# Designing a minibinder for a DUF2059 protein

The target was the DUF2059 domain-containing protein of Moraxella macacae.

Target sequence: MVSINSHAITTNISQEKLNAAKQLIAIDGSTQSIQEANKVVIQQMKQSLPYAPKEFFNKLQQRLNQVDYTSQLANIYAETLTTEELQKLTELYSSPVGKSIAGKTSDLTKKLAQQQVKITEDIIQKTAQEFGQ

Starting binder sequence: SNRARAFIKGQRYKKAAALILFFAADGDDEDSRELRRIFSEIVRLIEELSRAIRDPDGDDEEIERLMAEIERLNREASPVLRRIARQ

Modelled complex:
């Protein structure tokens, strides 16, 4: 029963924090990283569903491209970080080093996702060999 | 061996079912509900398959029956996926 206090405080602070979060999200590489991870997921679906029509995966990609990740991430950022932390991160990502980090984050996300796929496949093959005896 | 092939196929079916259930999780249309029904049953059958594979006294005919049922359900999903692709 804190809705009156939550409504008044959250409306003002929430909008200010949401704007700060959106500013950070625009430059920190997070949306690009999600998009790269989505591409790895779709490749896994194609390999796991060889009978599914190509048009299904095109439709899935279209749906993922239409998601407003900035708005969804902004809620998470605002719930997790303080306004000061958002401002400090924005200062970092506005610097030349920060821009370099943001540009590399999506590539790193892709490589880590691909490595996890490889590790999982290797484990499956080794486990199957135990049943082949 | 029969168990090795069943294990590999079971892991592929498990991965495919998880991805389809993720895709269909938010849909309230008939096709999304049908996908959830089909692939939830596949997950249940994969759990039974995993137990049958691990049972040293297990019945190879039961493993083959479970594999055949999972494959039938995957084929049943094909027209649903095709309808979704046309939307």
């Amino acid at each position: 029963m804190v809705s009156i206090n939550s409504h008044a405080i959250t409306t003002n602070i929430s909008q200010e924090k949401l704007n700060a979060a959106k500013q950070l999200i625009a430059i920190d590489g997070s949306t690009q990283s999600i998009q790269e991870a989505n591409k790895v997921v779709i490749q896994q679906m194609k390999q796991s569903l060889p009978y599914a029509p190509k048009e299904f995966f095109n439709k899935l990609q279209q749906r993922l491209n239409q998601v407003d990740y900035t708005s969804q991430l902004a809620n998470i950022y605002a719930e997790t970080l303080t306004t000061e932390e958002l401002q400090k991160l924005t200062e970092l990502y506005s610097s030349p080093v920060g821009k370099s980090i943001a540009g590399k984050t999506s590539d790193l996300t892709k490589k880590l996702a691909q490595q996890q796929v490889k590790i999982t496949e290797d484990i499956i093959q080794k486990t199957a060999q135990e049943f082949g005896q | 061996s029969n168990r090795a092939r069943a294990f590999i196929k079971g892991q592929r079916y498990k991965k495919a079912a998880a991805l389809i259930l993720f895709f269909a999780a938010d849909g309230d249309d008939e096709d999304s509900r049908e996908l959830r029904r089909i692939f939830s049953e596949i997950v249940r059958l994969i759990e039974e398959l995993s137990r049958a594979i691990r049972d040293p006294d297990g019945d190879d005919e039961e493993i083959e029956r479970l594999m055949a049922e999972i494959e039938r359900l995957n084929r049943e999903a094909s027209p649903v996926l095709r309808r979704i692709a046309r939307q």

No experiment underlies these structures or binding outcomes; all are computed predictions.

## 1. Ile20Val and Asn74His

The first round combined Ile20Val in binder helix 1 with Asn74His in helix 3, and predicted binding was stronger than for the starting design. Ile20 had rested against target Met45, Leu49 and Phe56, which the shorter valine only grazed. His74 kept the asparagine's contact with target Tyr51. Elsewhere, binder Phe22 reached target Leu60 and Leu64, suggesting that helix 1 had settled differently. Neither mutation could be credited alone, and both were carried forward in the incumbent, the best design so far.

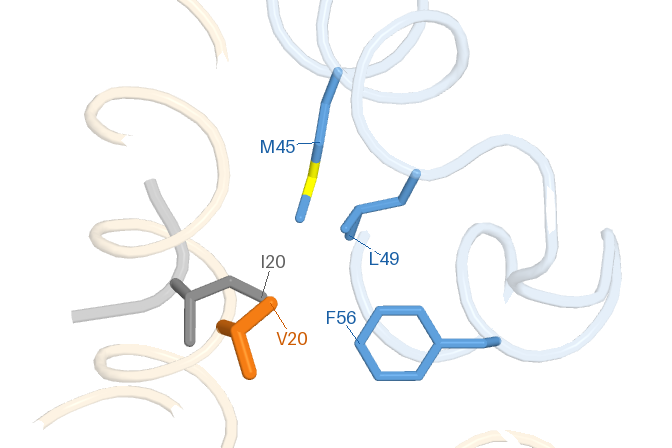
Ile20Val, with the old side chain in gray, the new one in orange and target Met45, Leu49 and Phe56 in blue. Only one of the repeated predictions is pictured each time, with dashes for its possible hydrogen bonds; the text follows the consensus of the predictions, so the two can differ.

## 2. Leu19Arg

With Leu19Arg alone, in helix 1, the design ranked better than the incumbent. Leucine had touched target Met45; arginine kept that contact, reached target Val41 and formed a hydrogen bond to target Gln44. Arginine carries a polar tip on a long aliphatic stem, which probably suited a patch where hydrophobic side chains adjoined an amide. Binder Phe22 lost its new contacts, while binder Ala24 met target Phe56 and binder Glu71 gained a hydrogen bond to target Tyr51. Arg19 was retained.

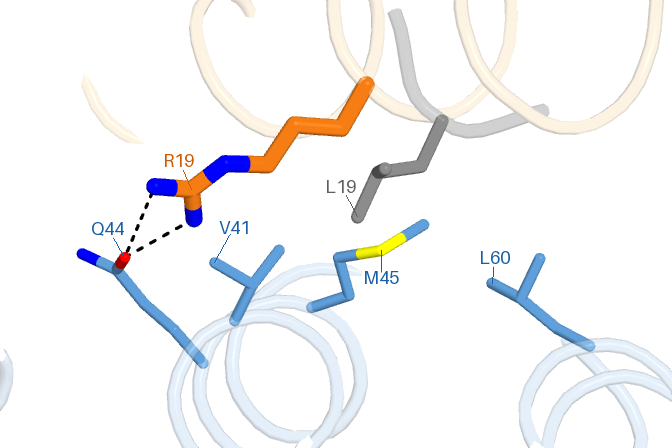
Leu19Arg beside target Val41, Gln44, Met45 and Leu60.

## 3. Ile53Met and Arg75Glu

Pairing Ile53Met in helix 2 with Arg75Glu in helix 3 made predicted binding far weaker. In the incumbent, Ile53 lay against target Phe131 and Arg75 against target Tyr51. The variant could not be placed reliably, so its contacts were unknown. Either the more flexible methionine or the charge reversal may have disturbed packing against an aromatic ring. Both were discarded.

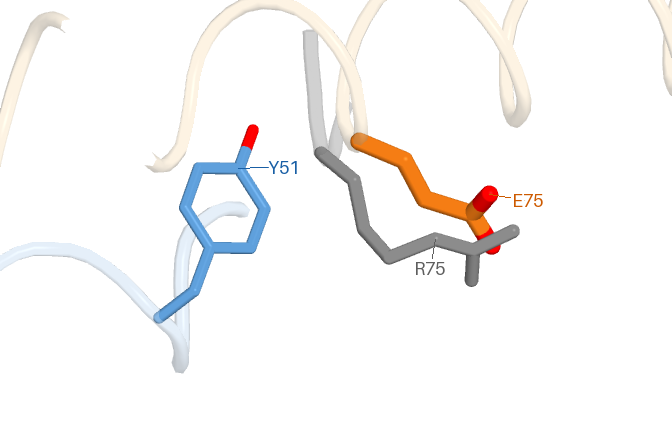
Arg75Glu near target Tyr51.

## 4. Arg12Leu and Lys15Thr

The helix 1 mutations Arg12Leu and Lys15Thr ranked far worse and were dropped. Arg12 had formed a salt bridge with target Glu121, whereas Lys15 had only brushed target Gln44 and Thr120. No dependable complex emerged. Leucine cannot pair with a carboxylate, making the salt bridge a plausible casualty, but threonine, which is poorly suited to helices, could also have contributed.

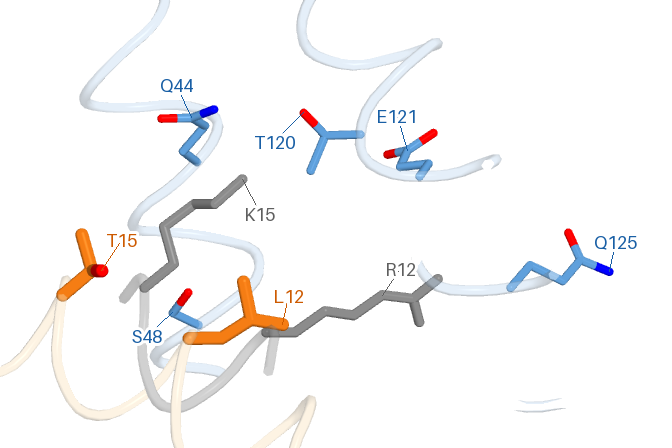
Arg12Leu and Lys15Thr with target Gln44, Ser48, Thr120, Glu121 and Gln125.

## 5. Arg12Phe and Ala16Asn

Arg12Phe and Ala16Asn, also in helix 1, gave far weaker predicted binding, and the incumbent stood. Phenylalanine removed the charge that had paired with target Glu121, and asparagine put a polar amide where a methyl group had met target Leu49. Each was a plausible mismatch, though the binder's placement was too uncertain to reveal new contacts.

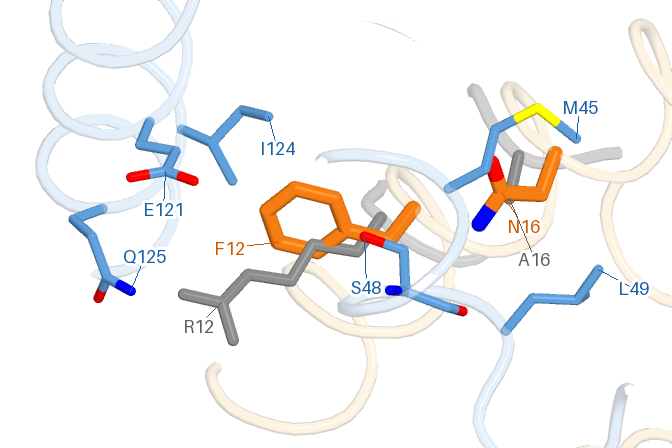
Ala16Asn and Arg12Phe amid target residues including Met45, Leu49, Glu121 and Ile124.

## 6. Arg19Ala and Ile53His

The variant carrying Arg19Ala and Ile53His ranked far worse and was set aside. No trustworthy binding arrangement was found. Alanine lacked both the stem that had reached target Val41 and Met45 and the tip that had bonded to target Gln44. Histidine brought polarity to a hydrophobic contact with target Phe131. Either change could have accounted for the decline.

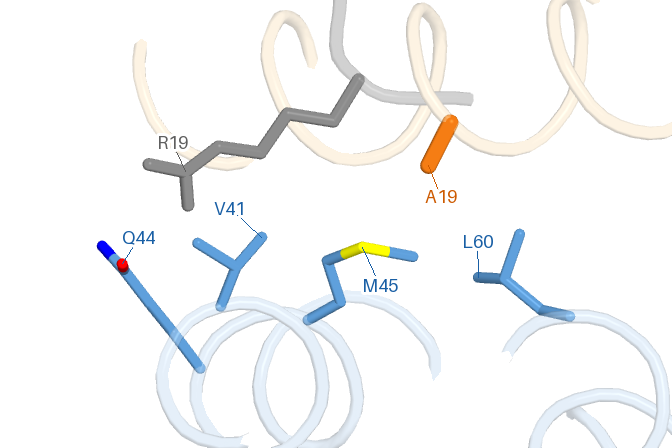
Arg19Ala facing target Val41, Gln44, Met45 and Leu60.

## 7. Leu81Lys and Arg82Ile

After Leu81Lys and Arg82Ile in helix 3, predicted binding was far weaker. Leu81 had nestled against target Ala52, Pro53 and Phe56, while Arg82 had touched target Pro53 and formed a salt bridge with target Glu55. The mutations put a charge at the hydrophobic position and removed one from the ionic position. That inversion was a likely cause, although no reliable complex was available to show it. Neither was kept.

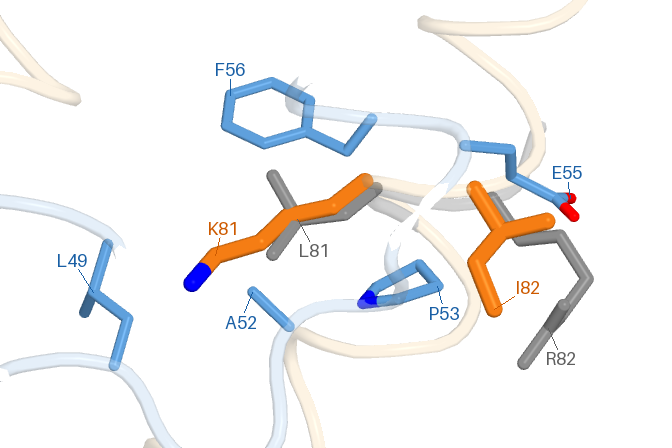
Leu81Lys and Arg82Ile, laid onto the earlier design's pose, with target Leu49, Ala52, Pro53, Glu55 and Phe56.

## 8. Ala16Val and Arg75Phe

Ala16Val with Arg75Phe ranked far worse, leaving the incumbent in place. Val16 kept alanine's contact with target Leu49 and added target Met45, but Phe75 scarcely reached target Tyr51, where arginine had packed. The binder shifted: its Arg19 and Phe22 met target Leu60, while its Ala4 and Phe7 lost target Ala128. Extra bulk at position 16 may have displaced helix 1, buying local contacts at the expense of distant ones.

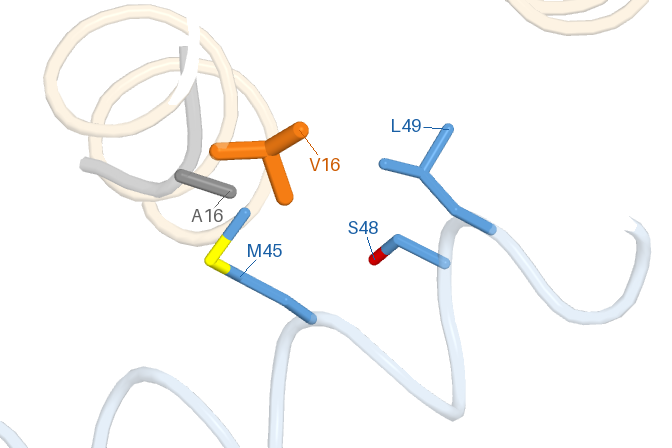
Ala16Val with target Met45, Ser48 and Leu49, the old binder laid onto the new pose.

## 9. Gln11Lys and Arg86Gly

This round joined Gln11Lys in helix 1 to Arg86Gly in helix 3, and predicted binding was far weaker. Gln11 had leaned on target Ile124, whereas lysine found no lasting partner. Glycine gave up the salt bridge to target Glu55 and only skimmed target Lys59. The binder moved, and its Phe7 lost target Thr127, Ala128 and Phe131, which new contacts elsewhere apparently did not offset. The pair was rejected.

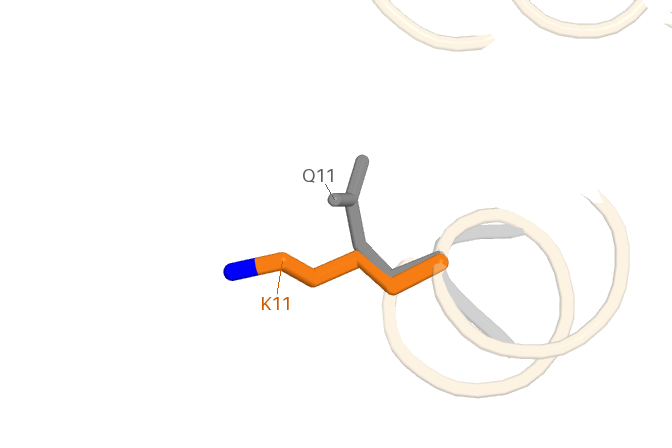
Gln11Lys, with the old binder laid onto the new pose and no target residue close enough to draw.

## 10. Lys15Leu

On its own, Lys15Leu ranked far worse and was not adopted. Lys15 had made only glancing contact with target Gln44 and Thr120, yet the leucine variant had no well-defined position on the target. The contacts did not explain so large an effect. The result also cautioned against blaming round 4 solely on the loss of binder Arg12.

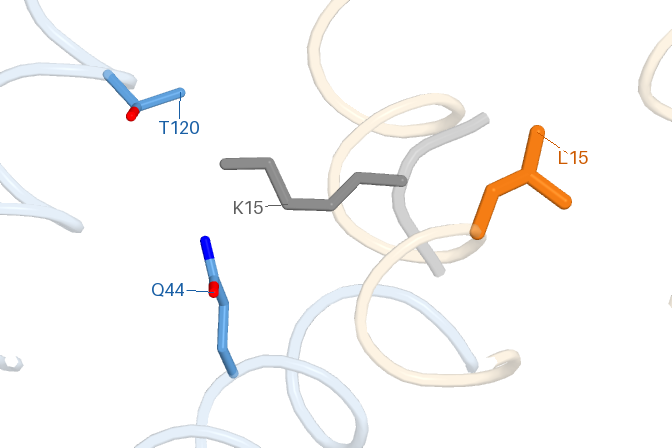
Lys15Leu, laid onto the earlier design's pose, near target Gln44 and Thr120.

## 11. Lys15Gly and Phe23Val

Lys15Gly and Phe23Val, both in helix 1, led to weaker predicted binding, so the incumbent remained. Phe23 had spanned target Val41, Leu60 and Leu64; valine reached only Leu60, and Gly15 made no persistent contact. Reduced hydrophobic coverage or a more flexible helix could have been responsible. Because this variant still docked in the model, lysine at position 15 was not essential for a defined complex.

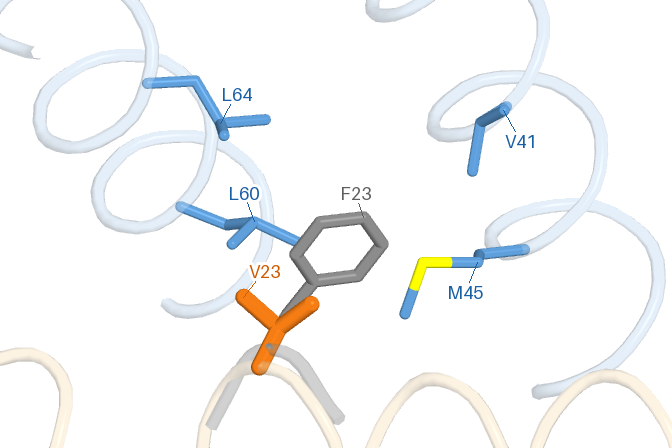
Phe23Val against target Val41, Met45, Leu60 and Leu64.

## 12. Ala4Lys and Arg82Leu

With Ala4Lys in helix 1 and Arg82Leu in helix 3, predicted binding was essentially unchanged. Lys4 still touched target Ala128. Leu82 lost the salt bridge to target Glu55 but continued to pack against that residue and target Pro53. This bridge therefore seemed dispensable, unless the two mutations had offset each other. The incumbent was kept.

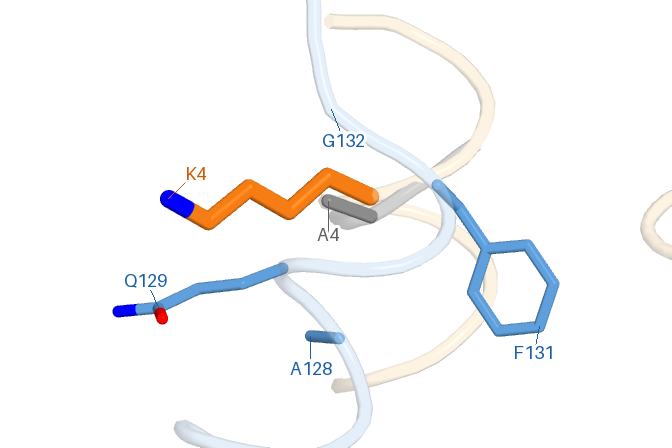
Ala4Lys near target Ala128, Gln129, Phe131 and Gly132.

## 13. Arg19Tyr and Phe39Tyr

Arg19Tyr, together with Phe39Tyr in helix 2, ranked worse and went no further. Tyr19 preserved the packing against target Val41 and Met45 but not the hydrogen bond to target Gln44, which bonded to binder Lys15 instead. Tyr39 met target Leu49 as phenylalanine had. The result fitted the value of arginine seen in round 2, although the added hydroxyl at position 39 may have carried its own cost.

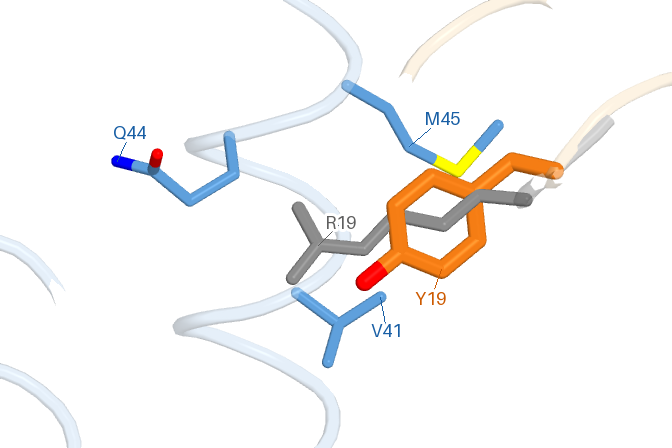
Arg19Tyr beside target Val41, Gln44 and Met45.

## 14. Arg3Gln and Arg75Thr

Introducing Arg3Gln in helix 1 and Arg75Thr in helix 3 left predicted binding far weaker, and neither was retained. Arg3 had lightly touched target Phe131, and Arg75 had lain against target Tyr51; the variant's binding geometry was unresolved. As in rounds 3 and 8, replacing Arg75 accompanied a large decline. Its long, cationic side chain may have suited the tyrosine ring, but a second mutation clouded each comparison.

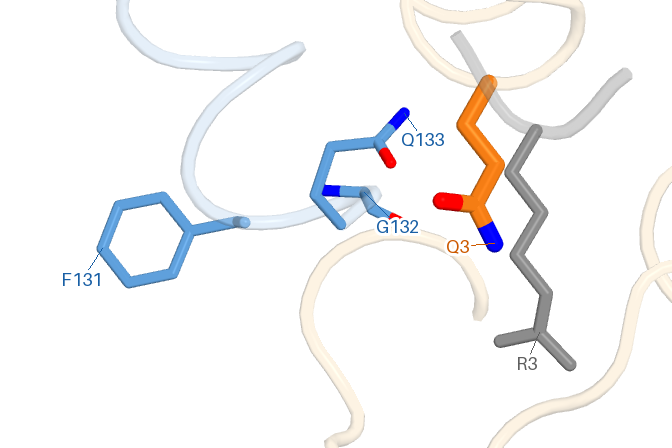
Arg3Gln near target Phe131, Gly132 and Gln133.

## 15. Phe7Tyr and Glu71Asp

Phe7Tyr in helix 1 and Glu71Asp in helix 3 gave stronger predicted binding. Tyr7 preserved the ring's contacts with target Ile124, Thr127, Ala128 and Phe131. The shorter Asp71 kept the hydrogen bond to target Tyr51 and also packed against it. Binder Tyr13, Ala16 and Val20 gained contacts with target Pro50, Ser48 and Leu49, respectively. These conservative mutations may have allowed a snugger fit, though their contributions could not be separated. Both entered the new incumbent.

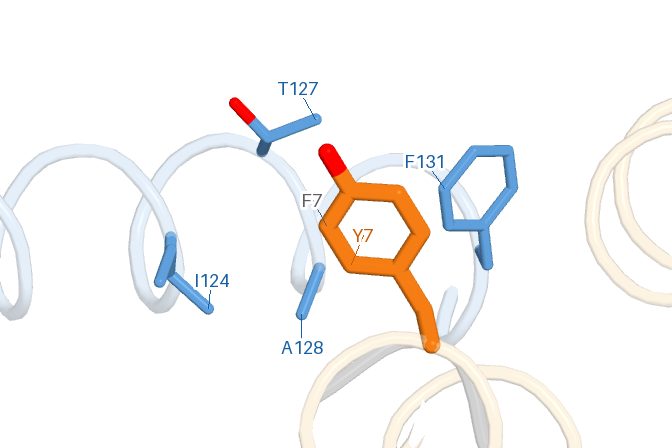
Phe7Tyr against target Ile124, Thr127, Ala128 and Phe131.

## 16. Gly27Asp

Gly27Asp, in the loop after helix 1, ranked worse and was discarded. Glycine had lacked a regular partner, whereas aspartate formed a salt bridge with target Arg63. However, the contacts just gained by binder Tyr13, Ala16 and Val20 disappeared. A peripheral ion pair, which competes with water, apparently did not repay that packing, and the loop may also have benefited from glycine's flexibility.

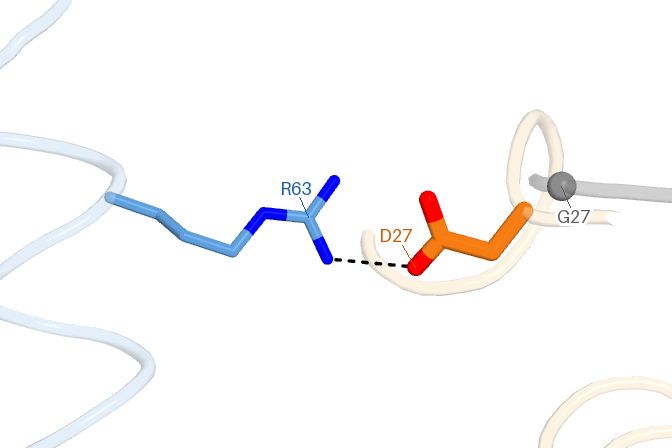
Gly27Asp beside target Arg63.

## 17. Ile8Thr and Phe23Met

When helix 1 received Ile8Thr and Phe23Met, predicted binding became far weaker. Ile8 had contacted target Ile124 and Ala128; the smaller, more polar threonine kept only Ile124. Met23 retained target Leu60 but exchanged target Leu64 for Phe56. Binder Val20 and Ala24 also lost their packing. Thinner hydrophobic coverage along the helix was a reasonable explanation, and the incumbent stood.

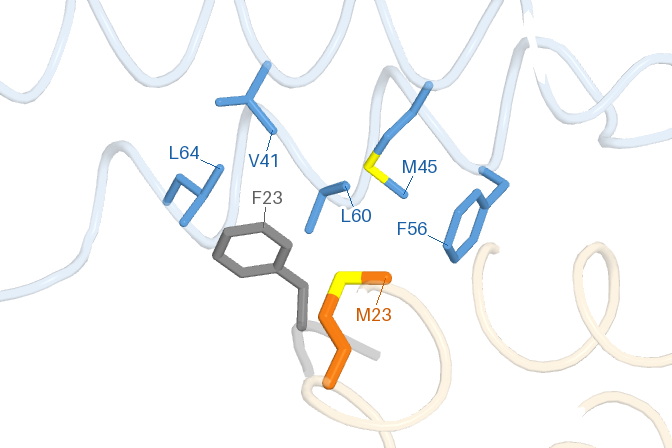
Phe23Met among target Val41, Met45, Phe56, Leu60 and Leu64.

## 18. Arg3Trp and Tyr7Met

Arg3Trp with Tyr7Met ranked far worse and was rejected. Trp3 reached target Ala128, where arginine had merely grazed target Phe131. Met7, however, held none of tyrosine's contacts with target Ile124, Thr127, Ala128 and Phe131, and binder Ala4, Ile8 and Gln11 lost contacts on the same target helix. The ring at position 7 had probably anchored this end of the binder, a role the nearby tryptophan did not take over.

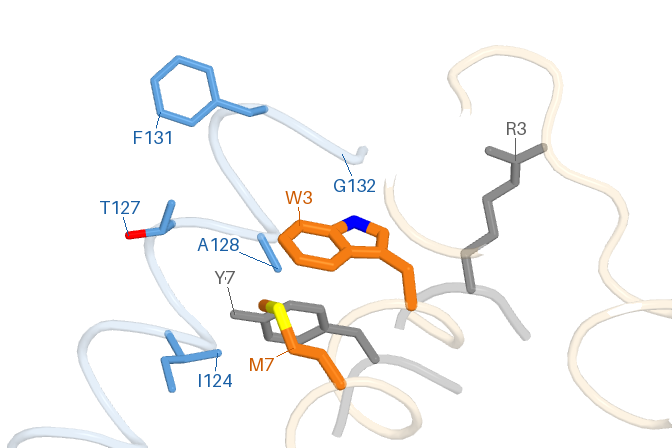
Tyr7Met and Arg3Trp with target Ile124, Thr127, Ala128, Phe131 and Gly132.

## The final design and what the target favored

The best design came from round 15 and carried Phe7Tyr, Leu19Arg, Ile20Val, Glu71Asp and Asn74His. It ranked far better than the start, and its interface was predicted with confidence.

Final binder sequence: SNRARAYIKGQRYKKAAARVLFFAADGDDEDSRELRRIFSEIVRLIEELSRAIRDPDGDDEEIERLMAEIDRLHREASPVLRRIARQ

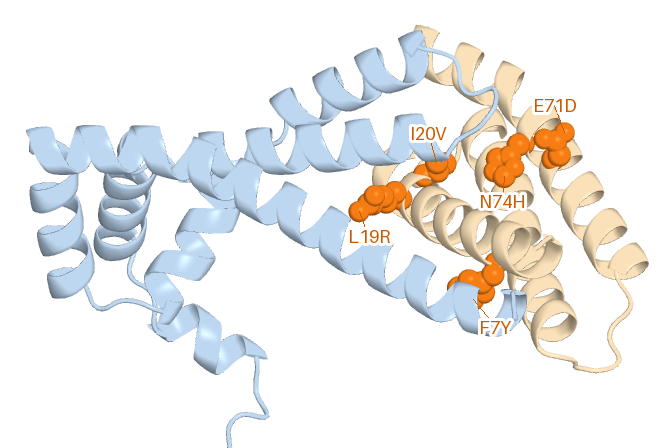
The final complex, with the target pale blue, the binder pale orange and side chains that differ from the start as orange spheres.

The predictions favored a largely hydrophobic face on binder helix 1: an aromatic ring at position 7 and isoleucine at 8 against the target surface from Ile124 to Phe131, small side chains at 16 and 20 beside target Leu49, and phenylalanine at 23 against target Leu60 and Leu64. Arginine suited position 12, opposite target Glu121, and position 19, where it combined packing with a hydrogen bond to target Gln44. Only Leu19Arg improved the ranking in isolation; most other preferences were inferred from paired mutations.

On the other binder helices, the predictions favored hydrophobic Ile53 against target Phe131 and Leu81 against target Ala52, Pro53 and Phe56. Binder Asp71, His74 and Arg75 clustered around target Tyr51, and binder Arg86 paired with target Glu55. Binder positions 4 and 82 tolerated a joint change.

The predictions argued against removing the rings at binder positions 7 and 23, enlarging Ala16, replacing Arg75, putting leucine at 15, or making positions 8, 53 and 81 polar. A new contact was generally not favored when established packing was lost with it.